Student: How can a nanobody grip a site where oily side chains sit among charged and polar ones? The target is a Terrabacteria group enoyl-[acyl-carrier-protein] reductase.

Target: MKNYTTVGVSKAAVEALTRYLAVELAEKGIVVNAVSGGAVDTDALTHFPNRDELLADAANRTPAGRIVEAEDLANTVLFLLSKEAQMIRGQTIIVDGGISLLT

Starting nanobody: EVQLVESGGGLVQTGGSLRLSCTASGSISSFIVMGWYRQVPGTQYELVAGIISSGRTYYEDSVKGRFTISRDNAKNTLYLQMNSLKPEDTGMYYCAGVRGLIVPPSWGQGTQVTVSS

Here is the predicted structure of the unmutated complex.
Amino acid sequence: MKNYTTVGVSKAAVEALTRYLAVELAEKGIVVNAVSGGAVDTDALTHFPNRDELLADAANRTPAGRIVEAEDLANTVLFLLSKEAQMIRGQTIIVDGGISLLT
Amino acid sequence: EVQLVESGGGLVQTGGSLRLSCTASGSISSFIVMGWYRQVPGTQYELVAGIISSGRTYYEDSVKGRFTISRDNAKNTLYLQMNSLKPEDTGMYYCAGVRGLIVPPSWGQGTQVTVSS
């Protein structure tokens, strides 16, 4: 059986789908989770004239002291695909250095 | 849609080596994680080795020191070098990759590895 893990900006519909699929596919041995970088979408910010100010503000507000990067998400995805994570099911794992906890 | 095609499997004696290749129909740089899974008949799929875009790797304990995962972005190919093969390594090996938001992992059709005693 294959494991399903998705990466991307999490929305309520994705979170609900993740829980539904995790239950429905569990009997087939398929592990389903989602990974999100939180509320800050750095790709979307590239078109704003004040991008540098927005990113600096996000970094200053992030408890971990910097904004999340793609490698941070990839590291979490890799762990979720390993055998050590087989009991983690139907979860949306937020990898954002804690910034989403502040609002 | 990026398609993945595995090759390089076959029959090998205990202690031997094989190099598996996984060629993508598009750019493998779009995958944030790639890996090799195997299924021993009668068991579940397990991640044998994984690699992220920065080059950081993961290996399942039973293959550490014997298997090496690598990728060649110019050739759009993921490799698994398998050394010191054991009968327990016999199984179907699949290449897989994760690209992004709400996109199912891409999977190949698999290549058989058989290790004789």
């Amino acid at each position: 059986m294959k494991n399903y893990t998705t990466v991307g900006v999490s929305k309520a519909a994705v979170e609900a789908l993740t829980r539904y699929l995790a239950v429905e596919l569990a009997e087939k041995g398929i592990v389903v989770n989602a990974v999100s970088g939180g509320a800050v979408d750095t790709d979307a910010l590239t078109h704003f004239p004040n991008r540098d100010e927005l990113l600096a503000d996000a970094a200053n507000r992030t408890p971990a002291g910097r904004i999340v990067e793609a490698e941070d998400l990839a590291n979490t995805v890799l762990f979720l695909l390993s055998k050590e994570a087989q009991m983690i099911r139907g979860q949306t794992i937020i990898v954002d250095g804690g910034i989403s906890l502040l609002t | 849609e990026v398609q993945l095609v595995e090759s390089g499997g076959g029959l090998v004696q205990t202690g031997g080596s094989l190099r598996l290749s996984c060629t993508a129909s598009g750019s493998i740089s779009s995958f944030i994680v790639m890996g090799w899974y195997r299924q021993v008949p009668g068991t579940q799929y397990e991640l044998v080795a994984g690699i992220i875009s920065s080059g950081r790797t993961y290996y399942e304990d039973s293959v550490k020191g014997r298997f090496t995962i690598s990728r060649d972005n110019a050739k759009n190919t993921l490799y698994l070098q398998m050394n010191s093969l054991k009968p327990e390594d016999t199984g179907m090996y699949y290449c897989a990759g994760v690209r992004g938001l709400i996109v199912p992992p891409s999977w190949g059709q698999g290549t058989q590895v058989t290790v004789s005693s």

Tutor: It must bury the oily parts without stranding polar groups. Every structure and outcome here is a model's prediction, untested by experiment. Numbering runs sequentially along each chain, and edits always name binder residues.

Student: The first trial is V98Y+L101M, in CDR3. What do those residues touch?

Tutor: The starting design has no reliable pose, so we cannot say. The pair is predicted to leave binding about the same. The variant has no reliable pose either, and the start remains the current lead.

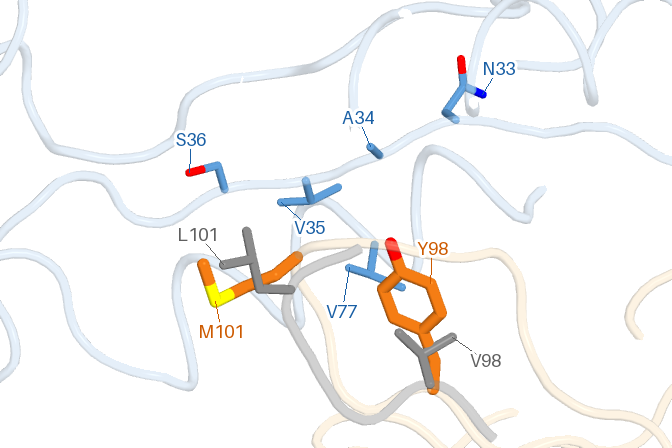
Overlay of V98Y+L101M near target N33, V35 and V77, with old side chains gray, new ones orange and target residues blue. Throughout, dashed lines are the polar contacts of just the one model drawn; only those that persist from model to model count as bonds in the text.

Student: What about V98L+L101W+P104N, in the same loop?

Tutor: Again the old contacts are unknown. These edits are predicted to diminish binding and are dropped. No dependable pose emerges to explain why.

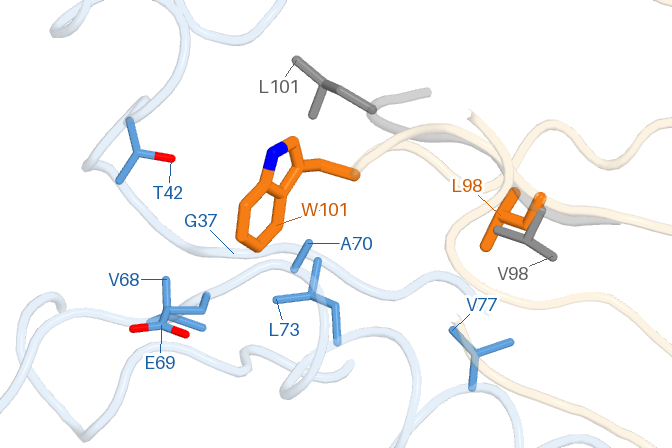
Overlay of V98L and L101W near target A70, L73 and V77.

Student: And G50R+V98M, spanning CDR2 and CDR3?

Tutor: Neither old residue has a known partner. Predicted binding diminishes, with the pose still too uncertain to offer a reason. We stay with the start.

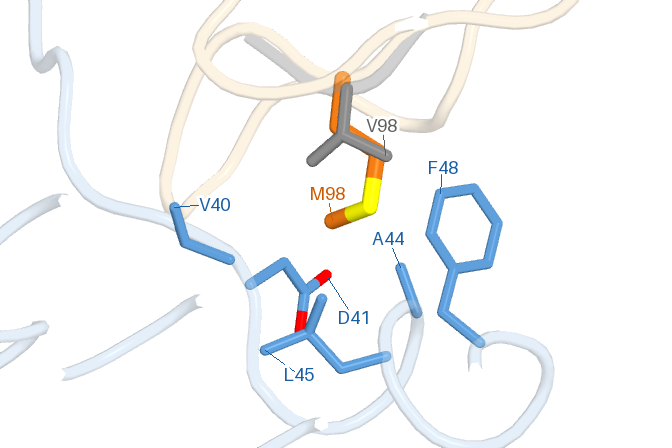
Overlay of V98M near target V40, L45 and F48.

Student: Next is I52T+S54G+R56N, all in CDR2.

Tutor: Their starting contacts are also unknown. This set is predicted to boost binding and becomes the current lead. A pose appears against a target helix: binder T52 hydrogen-bonds to target E71 and packs against A74, N75 and L78. Binder G54's backbone also bonds to E71, and binder N56 to target N75. Small and polar residues seem to suit this polar stretch, though no single edit can take the credit.

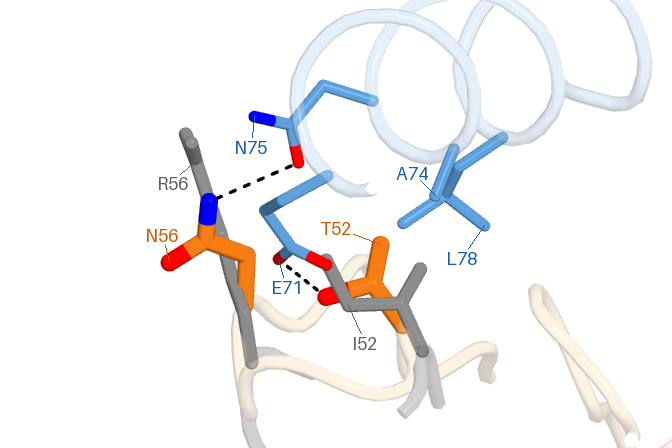
I52T and R56N with target E71, A74, N75 and L78.

Student: What happens with V33I+G100K+L101M?

Tutor: Binder V33, in CDR1, rests on target A74, V77 and L78, while G100 and L101 graze target V7. The trio is predicted to diminish binding sharply, and the pose becomes unreliable. Isoleucine may crowd the helix, but the other edits could also be responsible.

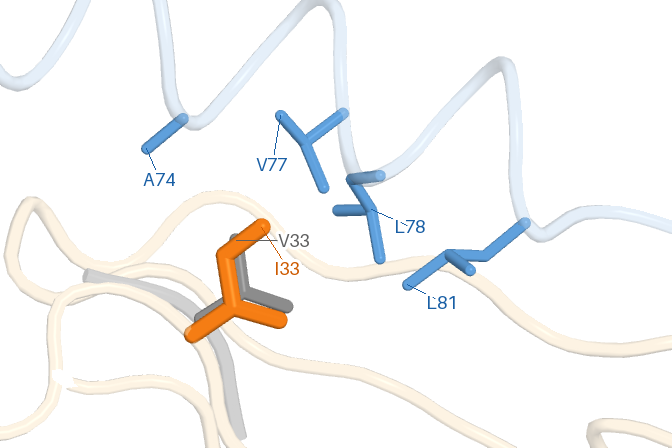
V33I with target A74, V77, L78 and L81.

Student: How does G50D+I102V fare?

Tutor: Binder G50 brushes target L78, and I102 lies against target T6. Predicted binding is greatly diminished, with no trustworthy pose. A carboxylate beside oily L78 could be costly to bury, although its effect is not isolated.

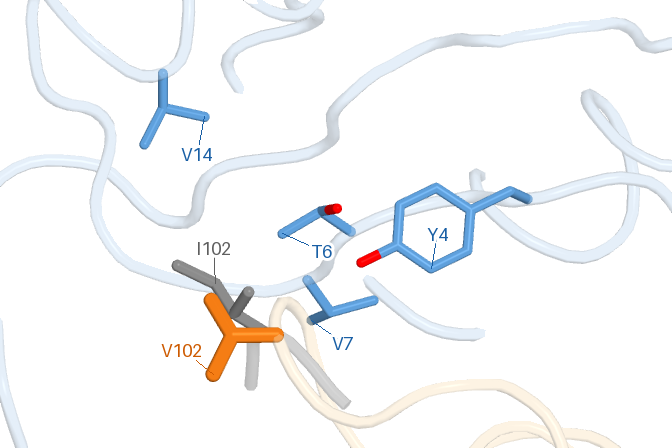
Overlay of I102V near target Y4, T6, V7 and V14.

Student: Then G54Y+Y58L, in CDR2?

Tutor: Binder G54 bonds to target E71, while Y58 packs on target L78 and S82 and hydrogen-bonds to E84. Binding is predicted to hold roughly steady, so the current lead stays. The pose shifts: Y54 lies against target A70, E71 and A74, and L58 keeps the packing without the bond. Binder T52 and S53 lose their bonds to E71. New packing may offset the lost polar contacts.

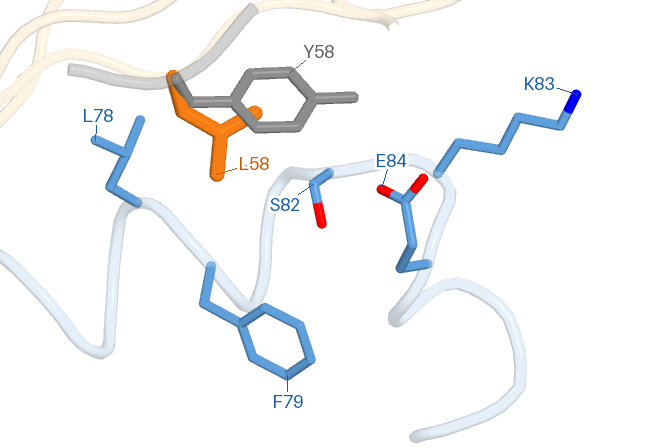
Y58L with target L78, S82 and E84.

Student: What of I32Y+V33L+P104V?

Tutor: Binder I32 touches target A74, V33 covers A74, V77 and L78, and P104 skims target Y4. The prediction is essentially unchanged binding, and the edits are not kept. In a shifted pose, Y32 reaches target A74 and V77, L33 retains V77 and L78, and V104 meets target V32. Binder L101 forms a backbone bond with target V35, and binder E60 a salt bridge with target K83, but Y58 loses its bond to E84. Gains and losses apparently balance.

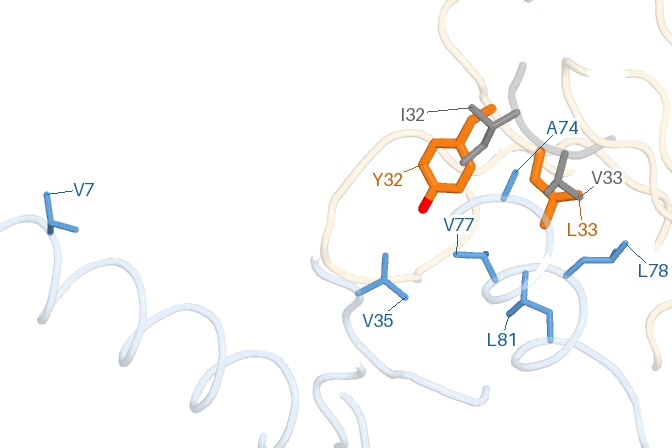
I32Y and V33L with target A74, V77 and L78.

Student: And Y58L+L101I+I102E?

Tutor: Binder Y58 contacts target L78, S82 and E84, L101 grazes V7, and I102 rests on T6. Predicted binding hardly moves, leaving the current lead in place. L58 keeps its packing, I101 meets target V35 and L73, and E102 meets V14. Both trials containing Y58L suggest that the bond to E84 is dispensable.

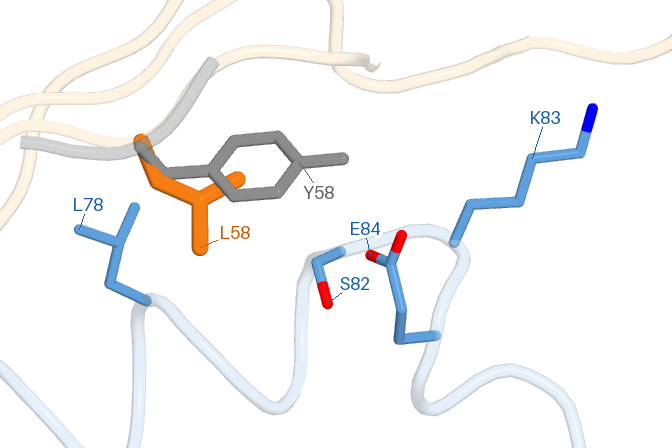
Y58L beside target L78, S82, K83 and E84.

Student: What does T52N+G54A do?

Tutor: Both old residues hydrogen-bond to target E71, and T52 also packs on A74, N75 and L78. The pair is predicted to diminish binding. N52 bonds instead to target N75 and the backbone of A74, A54 merely packs on E71, and binder S53 loses its E71 bond too. Leaving that carboxylate without these partners may cost more than the new contacts repay.

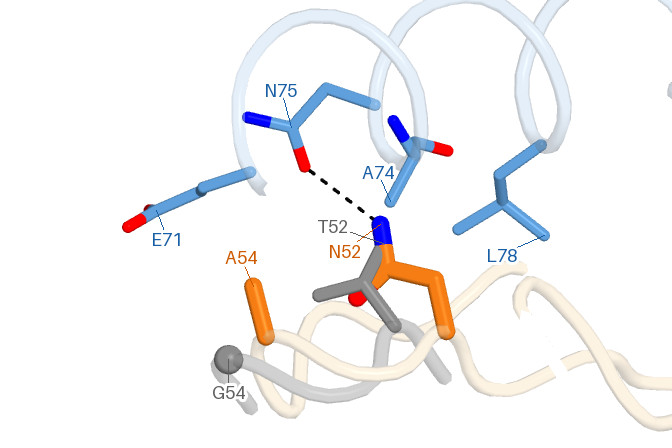
T52N and G54A with target E71, A74, N75 and L78.

Student: Suppose we take V33I+L101M, without G100K?

Tutor: Binder V33 sits on target A74, V77 and L78, with L101 just reaching V7. Predicted binding again diminishes steeply, and no reliable pose remains, so the earlier drop did not require G100K. The closely packed position 33 is the likelier cause, but L101M is not cleared.

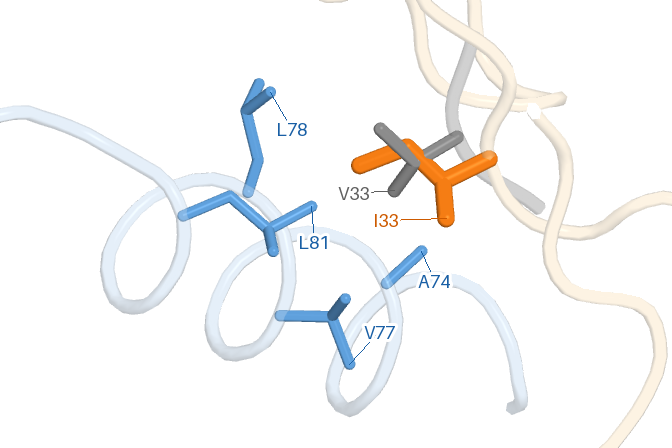
V33I beside target A74, V77, L78 and L81.

Student: How about V33L+T52I?

Tutor: Both old residues lie on target A74 and L78, and T52 bonds to E71. These edits are predicted to diminish binding severely, leaving the pose uncertain. V33L was tolerated with other companions, so suspicion falls on I52, which has no hydroxyl to offer E71.

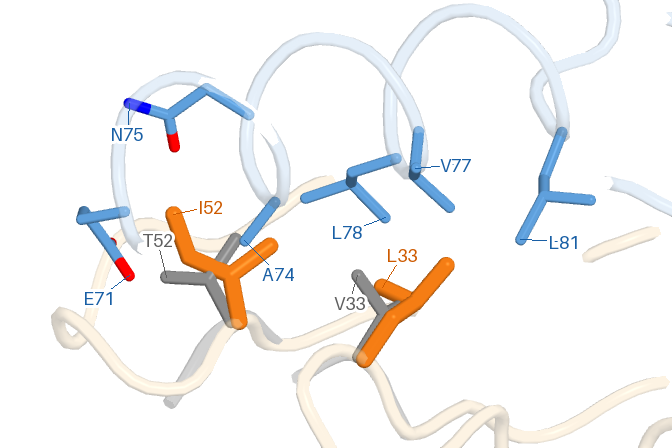
Overlay of V33L+T52I near target E71, A74, V77 and L78.

Student: Now S29L+P104L?

Tutor: Binder S29, in CDR1, has no consistent partner, and P104 only skims target Y4. The pair is predicted to boost binding greatly and becomes the current lead. L29 still lacks a steady contact, but L104 packs on target L25. The pose shifts, bringing binder I32 and V98 onto target V77 and E60 into a salt bridge with target K83, while S53 releases E71. Leucine may seat CDR3 by reaching an oily patch that valine did not, though S29L could contribute indirectly.

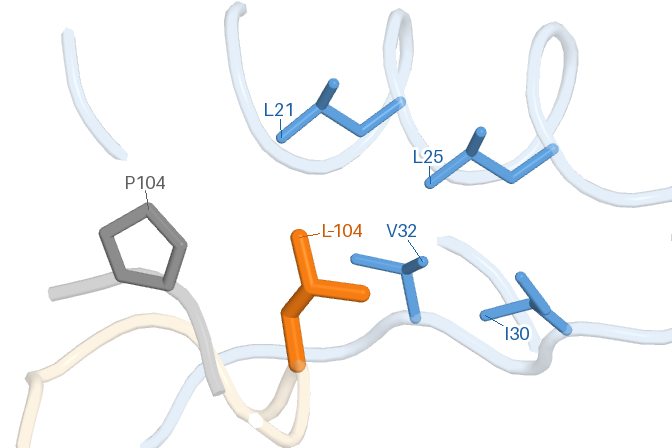
Overlay of P104L near target L21, L25, I30 and V32.

Student: From there, what about V33T+G54A+P105E?

Tutor: Binder V33 packs on target A74, V77 and L78, G54 bonds to E71, and P105 rests on L81. A large drop in binding is predicted. Yet the contacts largely survive: T33 even bonds to the backbone of A74, A54 keeps the E71 bond, and E105 stays on L81. Contacts alone do not explain this, but burying polar groups against oily ones may be costly.

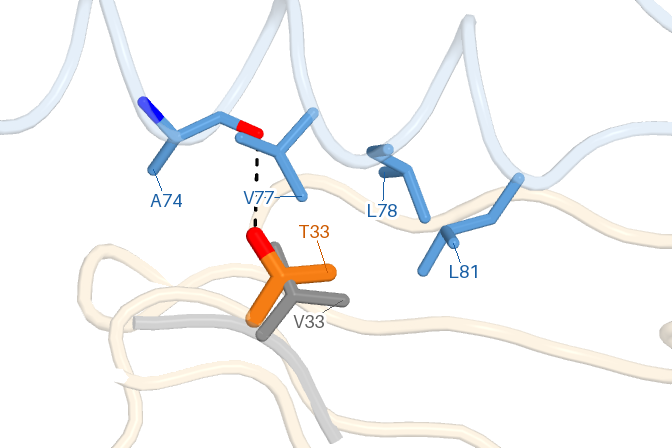
V33T with target A74, V77, L78 and L81.

Student: And S53K+L101F+I102V?

Tutor: Binder S53 brushes target E71 and A74. L101 now packs on target V14 and shares a backbone bond with V35, while I102 packs on L17 and L21. Binding is predicted to stay much the same, so the current lead stands. K53 only grazes E71, F101 keeps the backbone bond, and V102 makes light contacts. The backbone pairing may matter more here than the exact hydrophobic side chains.

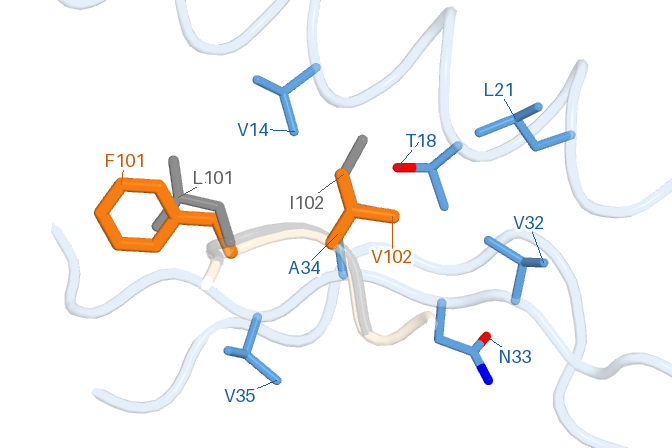
L101F and I102V with target V14, T18, L21 and V35.

Student: What follows from I32Y+I102N+V103Y?

Tutor: Binder I32 touches target V77, and I102 touches L17 and L21. Binder V103 shares a backbone bond with target N33 and nestles against A34, V77, L80 and L81. Predicted binding is heavily diminished. The pose moves, Y32 finds target V7, A70, L73 and A74, and neither N102 nor Y103 holds a steady contact. The V35 backbone bond and K83 salt bridge disappear. Since I32Y was tolerated earlier, a polar 102 or bulky 103 probably unseats the loop in this pose.

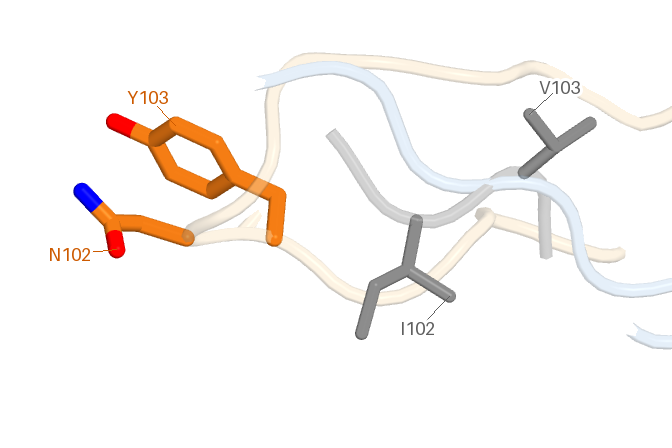
Overlay of I102N and V103Y, with no target residue near enough to draw.

Student: What about V33R+G50T?

Tutor: Binder V33 lies on target A74, V77 and L78, and G50 brushes L78. The pair is predicted to diminish binding drastically, with no dependable pose. A long charged side chain probably fits this oily spot poorly, and threonine may add crowding.

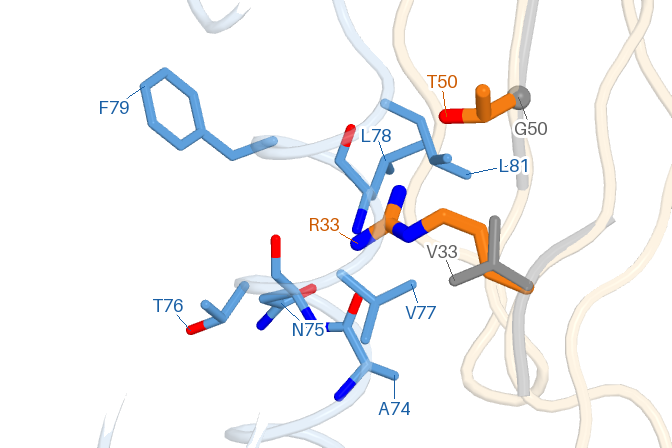
Overlay of V33R+G50T near target A74, V77, L78 and L81.

Student: Which design is best overall?

Tutor: The one carrying S29L+I52T+S54G+R56N+P104L. Its predicted binding is far better than the start's, though confidence in the interface is only moderate.

Final nanobody: EVQLVESGGGLVQTGGSLRLSCTASGSILSFIVMGWYRQVPGTQYELVAGITSGGNTYYEDSVKGRFTISRDNAKNTLYLQMNSLKPEDTGMYYCAGVRGLIVLPSWGQGTQVTVSS

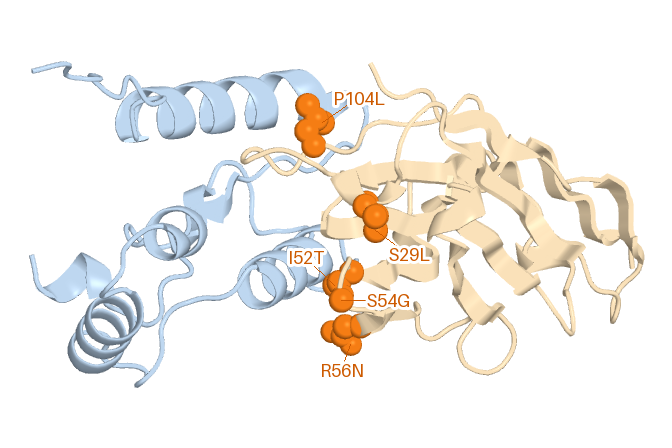
The final complex, with the target pale blue, the binder pale orange and side chains that differ from the start as orange spheres.

Student: So what does this target want from a binder?

Tutor: The predictions favor a hydrophobic core with polar partners at its edges. On the binder, that means V33 against target A74, V77 and L78, V103 against V77, L80 and L81, and L104 reaching L25. They favor hydrophobic residues at 101 and 102, with some freedom in size, and CDR3 backbone bonds to target N33 and V35. At the edges, binder T52, G54 and N56 supply hydrogen bonds to target E71 and N75, E60 pairs with K83, and position 58 needs only to pack on L78, accepting tyrosine or leucine.

The predictions argue against polar or charged residues at binder 33 and 105, isoleucine at 33, replacing G50 or T52, and combining a polar 102 with a bulky 103. Because the edits always come in groups, each preference is an inference.